Q: The target is a CRISPR-associated Cse2 family protein from an unclassified Nocardiopsis, and the binder is a nanobody. Both are numbered sequentially along the chains shown.
Target sequence: MSQTEQPSRHQWERFSLTDSQAGRVLADLRRGLGREAGDVPEMWTYYTTLDKEGRRTAALKAEHAALSLFGVHQQSQRTPMHRPGVGLGEAALNLYLLASANQDAIDGRMNMIATSTDSIELFGHLRGLVTLLREQAQPLDYTQLFRDLRYWDDAQRRPSIRRRWGGQYTDWHKRNASASTPARDNA
Starting nanobody: QVQLQESGGGLVQAGGSLRLSCAASRSDIDFNNMNWYRQPPGMQRELVATIKRNGKTDYADSVKGRFTISRDRARNTVYLQMNSLKPEDTGVYYCNAPGRDRETARVYQYWGQGTQVTVSS

In silico complex, binder last:
Amino acid sequence: MSQTEQPSRHQWERFSLTDSQAGRVLADLRRGLGREAGDVPEMWTYYTTLDKEGRRTAALKAEHAALSLFGVHQQSQRTPMHRPGVGLGEAALNLYLLASANQDAIDGRMNMIATSTDSIELFGHLRGLVTLLREQAQPLDYTQLFRDLRYWDDAQRRPSIRRRWGGQYTDWHKRNASASTPARDNA
Amino acid sequence: QVQLQESGGGLVQAGGSLRLSCAASRSDIDFNNMNWYRQPPGMQRELVATIKRNGKTDYADSVKGRFTISRDRARNTVYLQMNSLKPEDTGVYYCNAPGRDRETARVYQYWGQGTQVTVSS
């Protein structure tokens, strides 16, 4: 079986903290910030969605954005910041629960994310959120983020994406644990 | 034992001082920021002070300059030094810490049982 026939994994799924090239990889990914998908040669080998016709598809744009954000998020971290299952709304909820005096700011950021009118506006707000995630070493599912970004400009798909983020984010009332009752009582 | 344990509450005259402490220990939970809340009689619980992982502190306006939050990182213990106490500082003081479950990456809120502080005039 050739390498070109293996299931493609995105760079955030393949990334290794112990790789001698880890810092170079992340620096290359950050070169994509503020640049169009496909226009940064240092990033070409990291895409799974760049085809031989060089088309700037929704998939390529979404992967470019996710790669650039991952490069920021993983910088100077001792643990992986890509974590399957931690959707955008759940990651923001983790920030919200960590914020004592700043919860309104997290609410505001999620409102701006959820009401973004296109993927370009969304990316700008995501940069801000990812900066906070990095500061608190809070992970995010970059594979799900890529899928959400890929379809954010689709008017038929955007509402369900927004609802999923909202459902994840508003689960805060289920995150209380008493001093005498651990969160995993039924174990 | 998964819990936050407050101590140091009691009865004190106005102008007096108390020091509250809160120990938090659990090897499978990553406690990051730590907070003190209080619940005055007949009122809702309110945030009093916070200390973040990086040591930055923040205070409610009503206690600024009189209360000091501090943290022993090695023991995951937070302290609240309360000086120049007033009758309006009376209430149940709760230690609170969001903690990340290392296995699931989910953040949960952990609360102590509370310690009574009564400031008499």
Are the effects measured?

A: No. Both the structures and the outcomes are computed, judged from the modelled contact surface between the two proteins, and nothing here has been tested at the bench.

Q: Trial 1 makes two replacements, p.Asn33Leu in CDR1 and p.Tyr110Ile in CDR3. What do the old residues do, and what follows?

A: In the starting model, the binder's Asn33 side chain hydrogen-bonds to the backbone of the target's Leu98, while Tyr110 rests against the target's Ala177. The pair is predicted to impair binding severely. The variant has no reliably placed pose, so there are no new contacts to read. Leucine cannot hydrogen-bond through its side chain, which may contribute, but the two replacements cannot be separated.

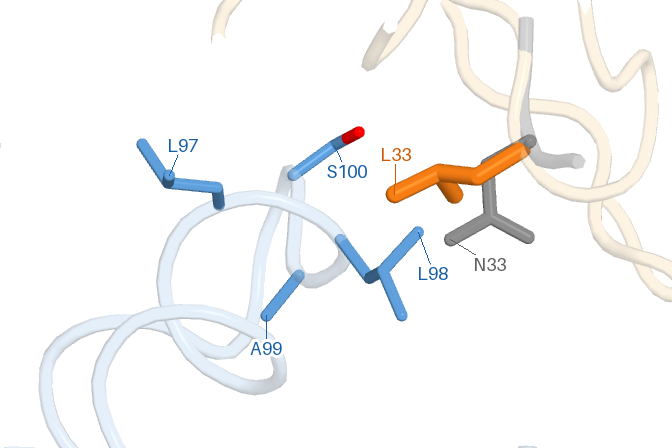
p.Asn33Leu laid onto the earlier design's pose, near the target's Leu97, Leu98, Ala99 and Ser100; the old side chain is gray, the new one orange and the target's residues blue. Here and below, any dashes link polar atoms that lie close in one sampled model; a bond that most other predictions lack is treated as absent in the text.

Q: Trial 2 returns to the starting design and makes p.Arg26Tyr in CDR1 and p.Arg100Glu in CDR3. What happens?

A: Arg26 has no lasting contact with the target. Arg100 only grazes the target's Ala137, Gln138 and Pro139. The combination is strongly disfavored by the calculation, and again the binder's placement is too uncertain to interpret. Arg100Glu reverses a charge, but with so little contact beforehand, the model does not show why the loss is so large or which replacement causes it.

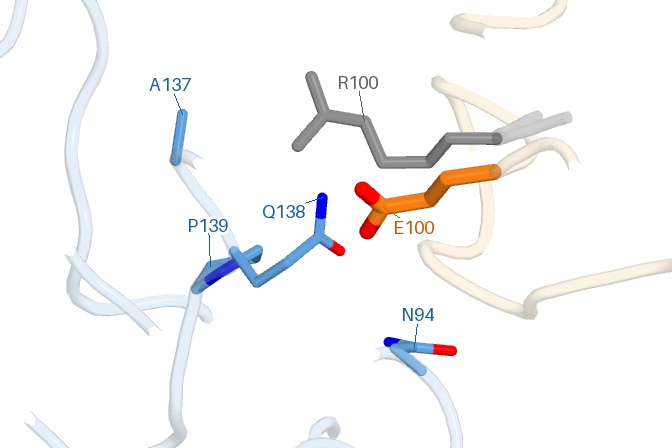
p.Arg100Glu laid onto the earlier design's pose, near the target's Asn94, Ala137, Gln138 and Pro139.

Q: Trial 3 makes a gentler change at the same place, p.Arg100Lys alone, still on the starting design. Does keeping the positive charge matter?

A: The old arginine makes the same glancing contact with Ala137, Gln138 and Pro139 of the target. Lysine keeps the charge, yet it is predicted to impair binding, though less drastically than the previous pair. No trustworthy pose emerges, and the contacts leave the result unexplained. Charge alone is evidently not enough here.

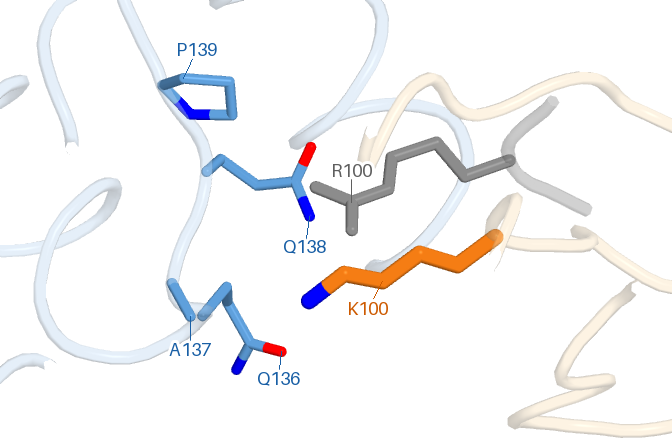
p.Arg100Lys near the target's Gln136, Ala137, Gln138 and Pro139.

Q: Trial 4 repeats p.Arg100Lys and adds p.Asp28Lys in CDR1. Does the second replacement change the picture?

A: Asp28 makes no steady contact with the target, and Arg100 touches it only lightly. Together the replacements are predicted to be very harmful, a larger loss than with Arg100Lys alone. Asp28Lys therefore seems to add to the damage, although it has no contact that would explain how, and the new pose is unreliable.

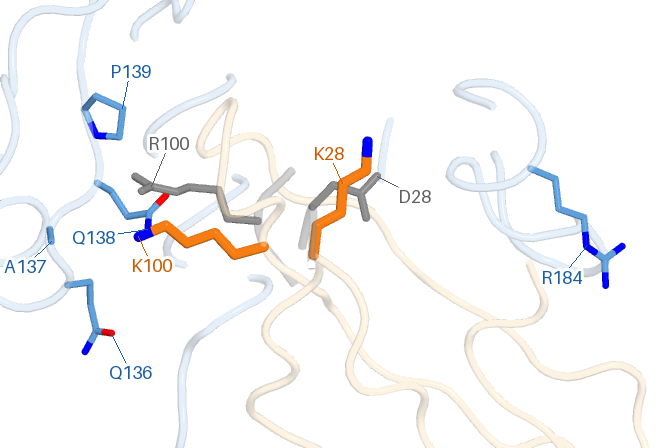
p.Arg100Lys and p.Asp28Lys, with the target's Gln136, Ala137, Gln138, Pro139 and Arg184.

Q: Trial 5 turns to another CDR3 position of the starting design, with p.Pro98Val. What does the proline do, and how does valine compare?

A: The binder's Pro98 sits against the target's Leu98. Valine is predicted to improve binding, so this variant becomes the best design so far. Val98 now nestles against the target's Leu97, and the whole pose shifts. Asn33 gains a hydrogen bond to Ser100, Asp58 meets Ala101, and Arg100 bonds to the backbone of Gln136. Some contacts made by Ala105, Tyr108 and Gln109 disappear. A likely reason is that valine offers a nonpolar side chain that suits a leucine neighbor.

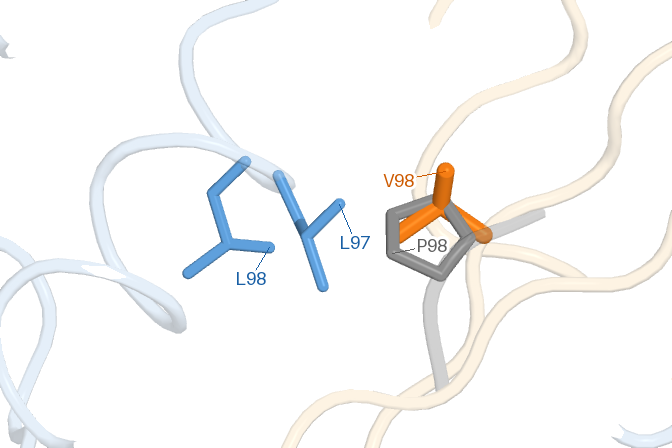
p.Pro98Val near the target's Leu97 and Leu98.

Q: Trial 6 keeps Val98 and makes p.Arg106Lys in CDR3. Is one positive side chain as good as another?

A: Arg106 forms a salt bridge with the target's Glu90, but it also lies near the like-charged Arg175. Lysine is disfavored by the calculation, so arginine stays. The new side chain has only slight contact with Glu90. Weakening of that charge pairing is the probable cause.

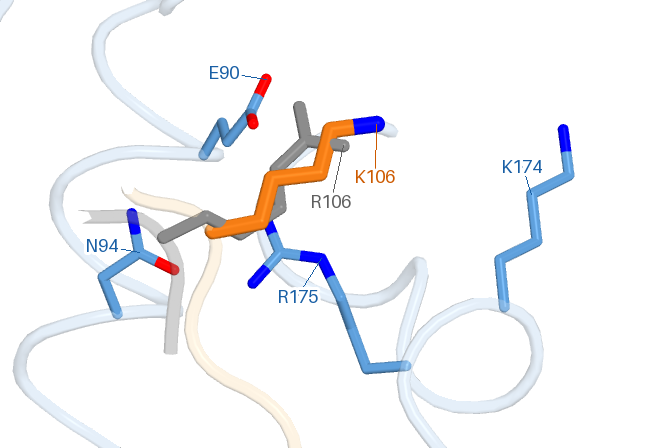
p.Arg106Lys near the target's Glu90, Asn94, Lys174 and Arg175.

Q: Trial 7 puts an acid in the middle of CDR3, p.Val107Asp, again on the design with Val98. What is the valine touching?

A: Val107 lies against Asn94, Leu97 and Leu98 of the target, and its backbone hydrogen-bonds to Asn94 and Arg175. Aspartate is predicted to be severely harmful, and no dependable pose remains. The likely problem is a negative charge where the valine had met two leucines.

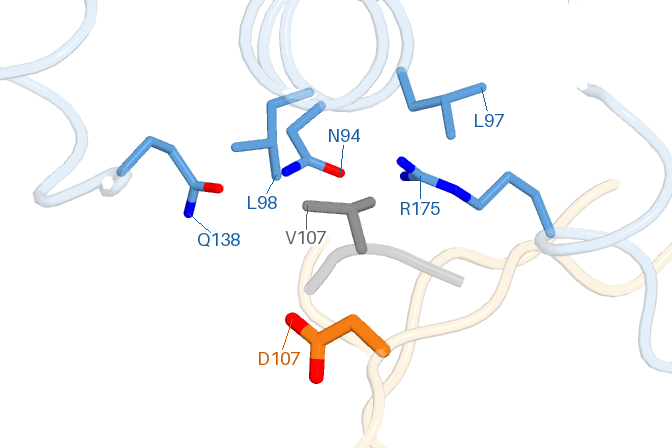
p.Val107Asp laid onto the earlier design's pose, near the target's Asn94, Leu97, Leu98, Gln138 and Arg175.

Q: Trial 8 makes two CDR3 replacements on the same best design, p.Arg100Pro and p.Gln109Ile. What is at stake?

A: In the shifted pose, Arg100 lies along the target's Leu98 and hydrogen-bonds to Gln136, through both its side chain and its backbone. Gln109 contacts Trp172 and Arg175, and its backbone pairs with Arg175 and Ala177. The double change is predicted to impair binding greatly, with no usable pose. Both new side chains lack hydrogen-bonding groups, which may matter, but neither can be blamed individually.

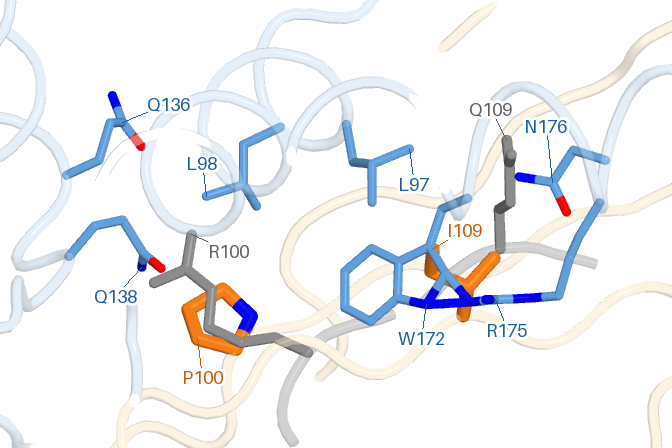
p.Arg100Pro and p.Gln109Ile, with the target's Leu97, Leu98, Gln136, Gln138, Trp172, Arg175 and Asn176.

Q: Trial 9 removes a single hydroxyl from the best design so far, p.Tyr110Phe in CDR3. Does it count?

A: Tyr110 has only a light contact with the target's Ala177. Phenylalanine is predicted to be harmful, and tyrosine is retained. Phe110 loses steady contact and the pose moves: Trp111 reaches the target's Trp172, while Asn35 gives up its hydrogen bond to Ser100. The lost hydroxyl makes the side chain less polar, but the contacts do not show how that leads to the shift.

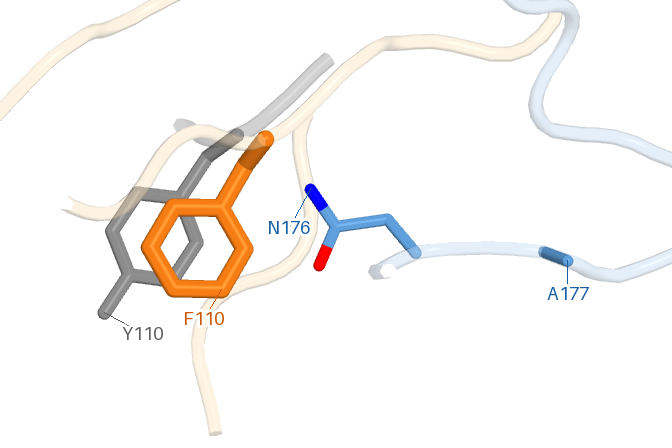
p.Tyr110Phe near the target's Asn176 and Ala177.

Q: Trial 10 revisits the CDR3 position changed earlier, with p.Val98Ala. Is a smaller nonpolar residue sufficient?

A: Val98 sits against the target's Leu97. Alanine is disfavored by the calculation, so valine remains. The variant's pose is not settled enough to list contacts. Alanine is also nonpolar, so the shortfall is probably one of size: it has less surface to offer the leucine.

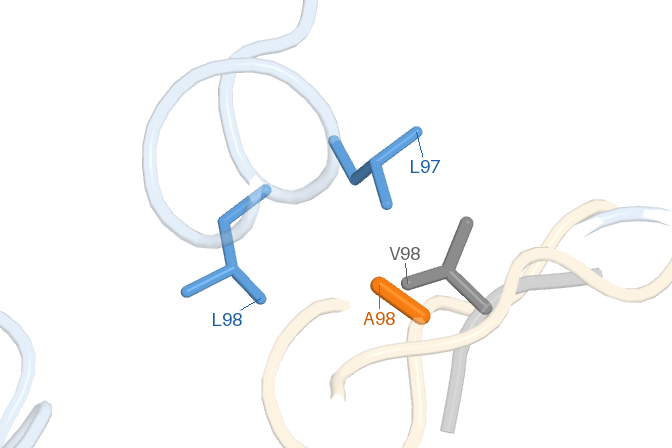
p.Val98Ala near the target's Leu97 and Leu98.

Q: Trial 11 pairs p.Glu103Asp with p.Tyr108Trp, both in CDR3, on the same design. What do they alter?

A: Glu103 lightly meets the target's Arg83, and Tyr108 brushes Lys174 and Arg175. The pair is predicted to impair binding. The pose shifts and neither new residue keeps a steady contact. Aspartate is shorter than glutamate and tryptophan bulkier than tyrosine, so either could be responsible.

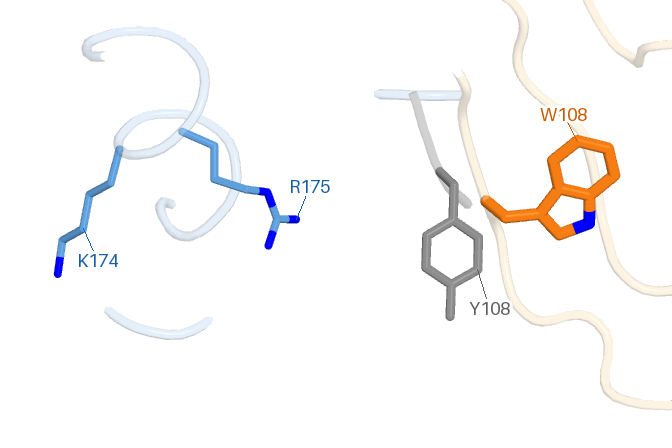
p.Tyr108Trp near the target's Lys174 and Arg175.

Q: Trial 12 combines p.Asp58Asn in CDR2 with p.Arg100Leu in CDR3. Both remove a charge. What does that do?

A: Asp58 rests on the target's Ala101. Arg100 lies along Leu98 and hydrogen-bonds to Gln136. The pair is predicted to improve binding, and both replacements join Val98 in the best design so far. Asn58 still meets Ala101 and Leu100 still covers Leu98, though the bonds to Gln136 are gone. The pose shifts, Arg45 bonds to Asn176, and Gln109 gains bonds to Lys174 and Ala179. Uncharged side chains may simply suit these nonpolar neighbors better, but the credit is shared.

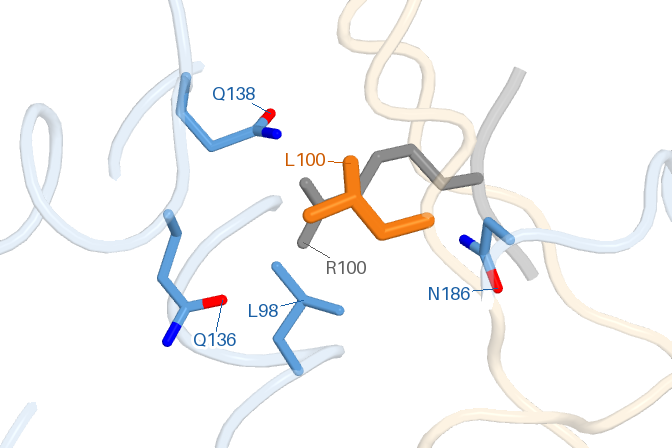
p.Arg100Leu near the target's Leu98, Gln136, Gln138 and Asn186.

Q: Trial 13 shrinks a CDR3 side chain in that design, p.Tyr108Ser. Is the aromatic ring needed?

A: Tyr108 makes only a marginal contact with the target's Ala179. Serine is predicted to be helpful, and it is carried forward. Ser108 has the same marginal contact, while Thr50 in CDR2 gains a hydrogen bond to Ser100 and Asn33 loses some packing there. A bulky ring seems unnecessary at this spot, though why its removal helps is not clear from the contacts.

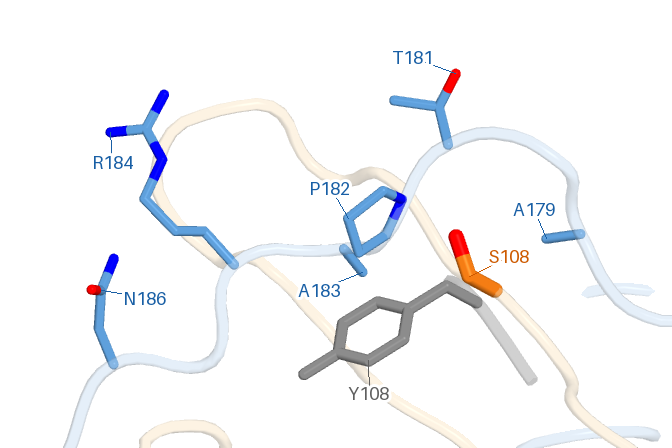
p.Tyr108Ser near the target's Ala179, Thr181, Pro182, Ala183, Arg184 and Asn186.

Q: Trial 14 introduces a larger, charged residue in CDR3, p.Ala105Glu. What does the alanine contribute?

A: Ala105 sits against the target's Pro139, and its backbone hydrogen-bonds to Gln138. Glutamate is predicted to be very harmful, so alanine stays. The pose shifts, and the backbone at 105 now bonds to Arg83 instead. Contacts from Thr50, Leu100 and Gln109 are lost as well. Glutamate's size and charge probably do not suit the place beside Pro139.

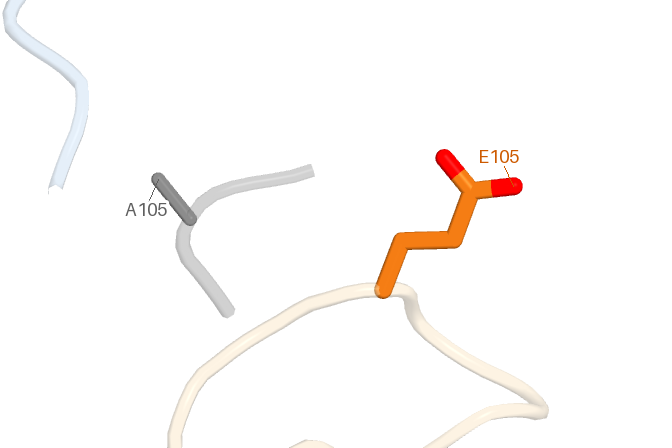
p.Ala105Glu, with the old binder laid onto the new pose; no target residue is close enough to be drawn.

Q: Trial 15 exchanges one positive residue for another in CDR2, p.Arg53Lys. Does it register?

A: Arg53 has no lasting contact with the target. The replacement is predicted to be harmless, leaving binding about the same, and it is not carried forward. Lys53 makes no steady contact either, which fits a like-for-like change in charge away from the main contacts.

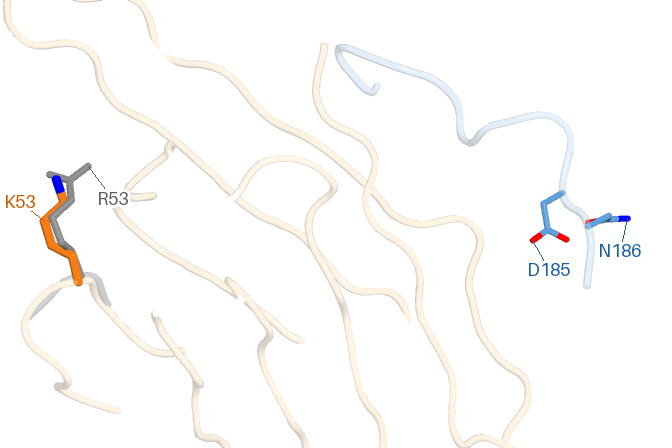
p.Arg53Lys near the target's Asp185 and Asn186.

Q: Trial 16 returns to the center of CDR3 with p.Val107Ile. This one stays nonpolar. Is that enough?

A: Val107 touches the target's Asn94, Leu97 and Leu98. Isoleucine is strongly disfavored by the calculation, and valine is kept. Ile107 meets Asn94, Leu98 and Gln138 but no longer Leu97, and the pose shifts. Glu103 gains a salt bridge with Arg78, yet Leu47, Val98 and Ala105 each lose a contact. The added bulk is probably too much for this position.

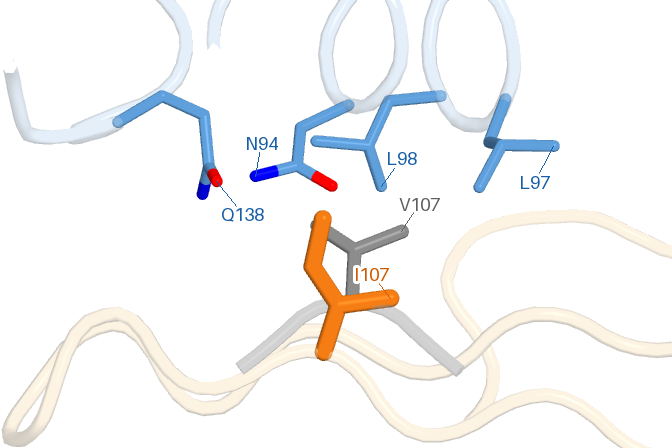
p.Val107Ile near the target's Asn94, Leu97, Leu98 and Gln138.

Q: Trial 17 places an acid near a target arginine, p.Thr104Glu in CDR3. Does the opposite charge pay off?

A: Thr104 hydrogen-bonds to the target's Arg83 through its backbone. Glutamate is predicted to impair binding, so threonine stays. The backbone bond survives, but no salt bridge to Arg83 appears, and the backbone bond from Ala105 switches from Gln138 to Arg83. Losing the Gln138 contact may be part of the cost.

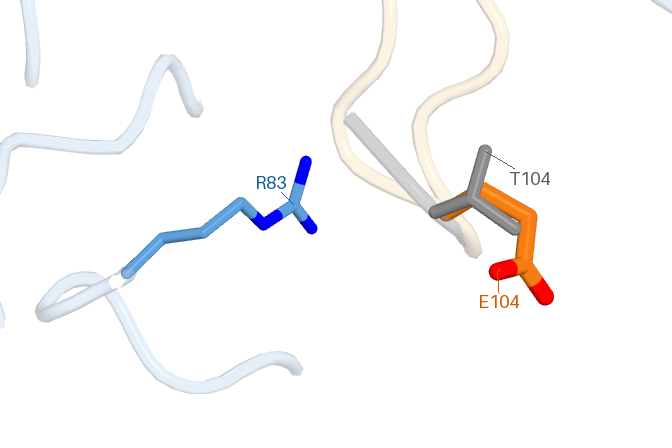
p.Thr104Glu near the target's Arg83.

Q: Which design finishes best?

A: It is the one from trial 13, carrying p.Pro98Val, p.Asp58Asn, p.Arg100Leu and p.Tyr108Ser. It is predicted to bind far better than the start, though its modelled interface is only moderately confident.
Final nanobody: QVQLQESGGGLVQAGGSLRLSCAASRSDIDFNNMNWYRQPPGMQRELVATIKRNGKTNYADSVKGRFTISRDRARNTVYLQMNSLKPEDTGVYYCNAVGLDRETARVSQYWGQGTQVTVSS

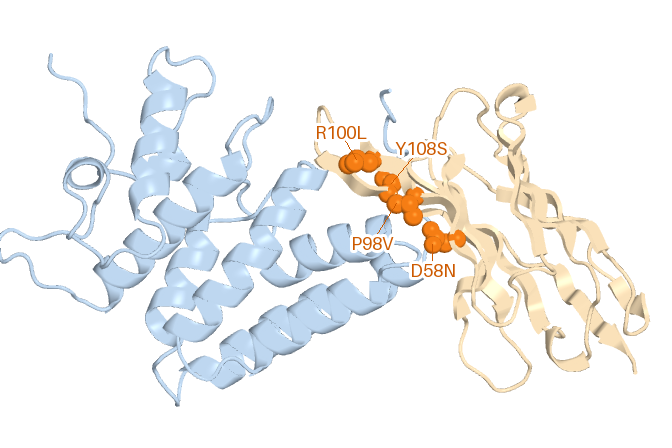
The whole final complex, with the target pale blue, the binder pale orange and the side chains that differ from the start shown as orange spheres.

Q: So what does this target want from a binder?

A: The predictions favor a snug, nonpolar CDR3 against the target's Leu97 and Leu98. Position 107 wants valine: aspartate brings a charge, and isoleucine is apparently too large. Position 98 also favors valine over proline or alanine. Leucine at 100 works in the final design, but it was only tried alongside Asn58, so its own share is unknown.

Around this core, polar side chains suit the target's Ser100: Asn33, Asn35 and Thr50 all hydrogen-bond to it in the final model. Asn58 and Leu47 cover Ala101. Gln109 bonds to the backbones of Lys174 and Arg175 through its side chain, and its own backbone pairs with Ala179. It is sensible to keep Asn33 and Gln109, although each was replaced only together with another residue.

Position 105 favors a small residue, and 104 favors threonine over glutamate. Position 108 accepts serine, and 110 favors tyrosine over phenylalanine. Arginine beat lysine at 106, but its salt bridge is absent from the final contacts, so its role there is less certain. Above all, the predictions caution against adding acids at 104, 105 or 107, and against assuming that a nearby opposite charge will form a salt bridge.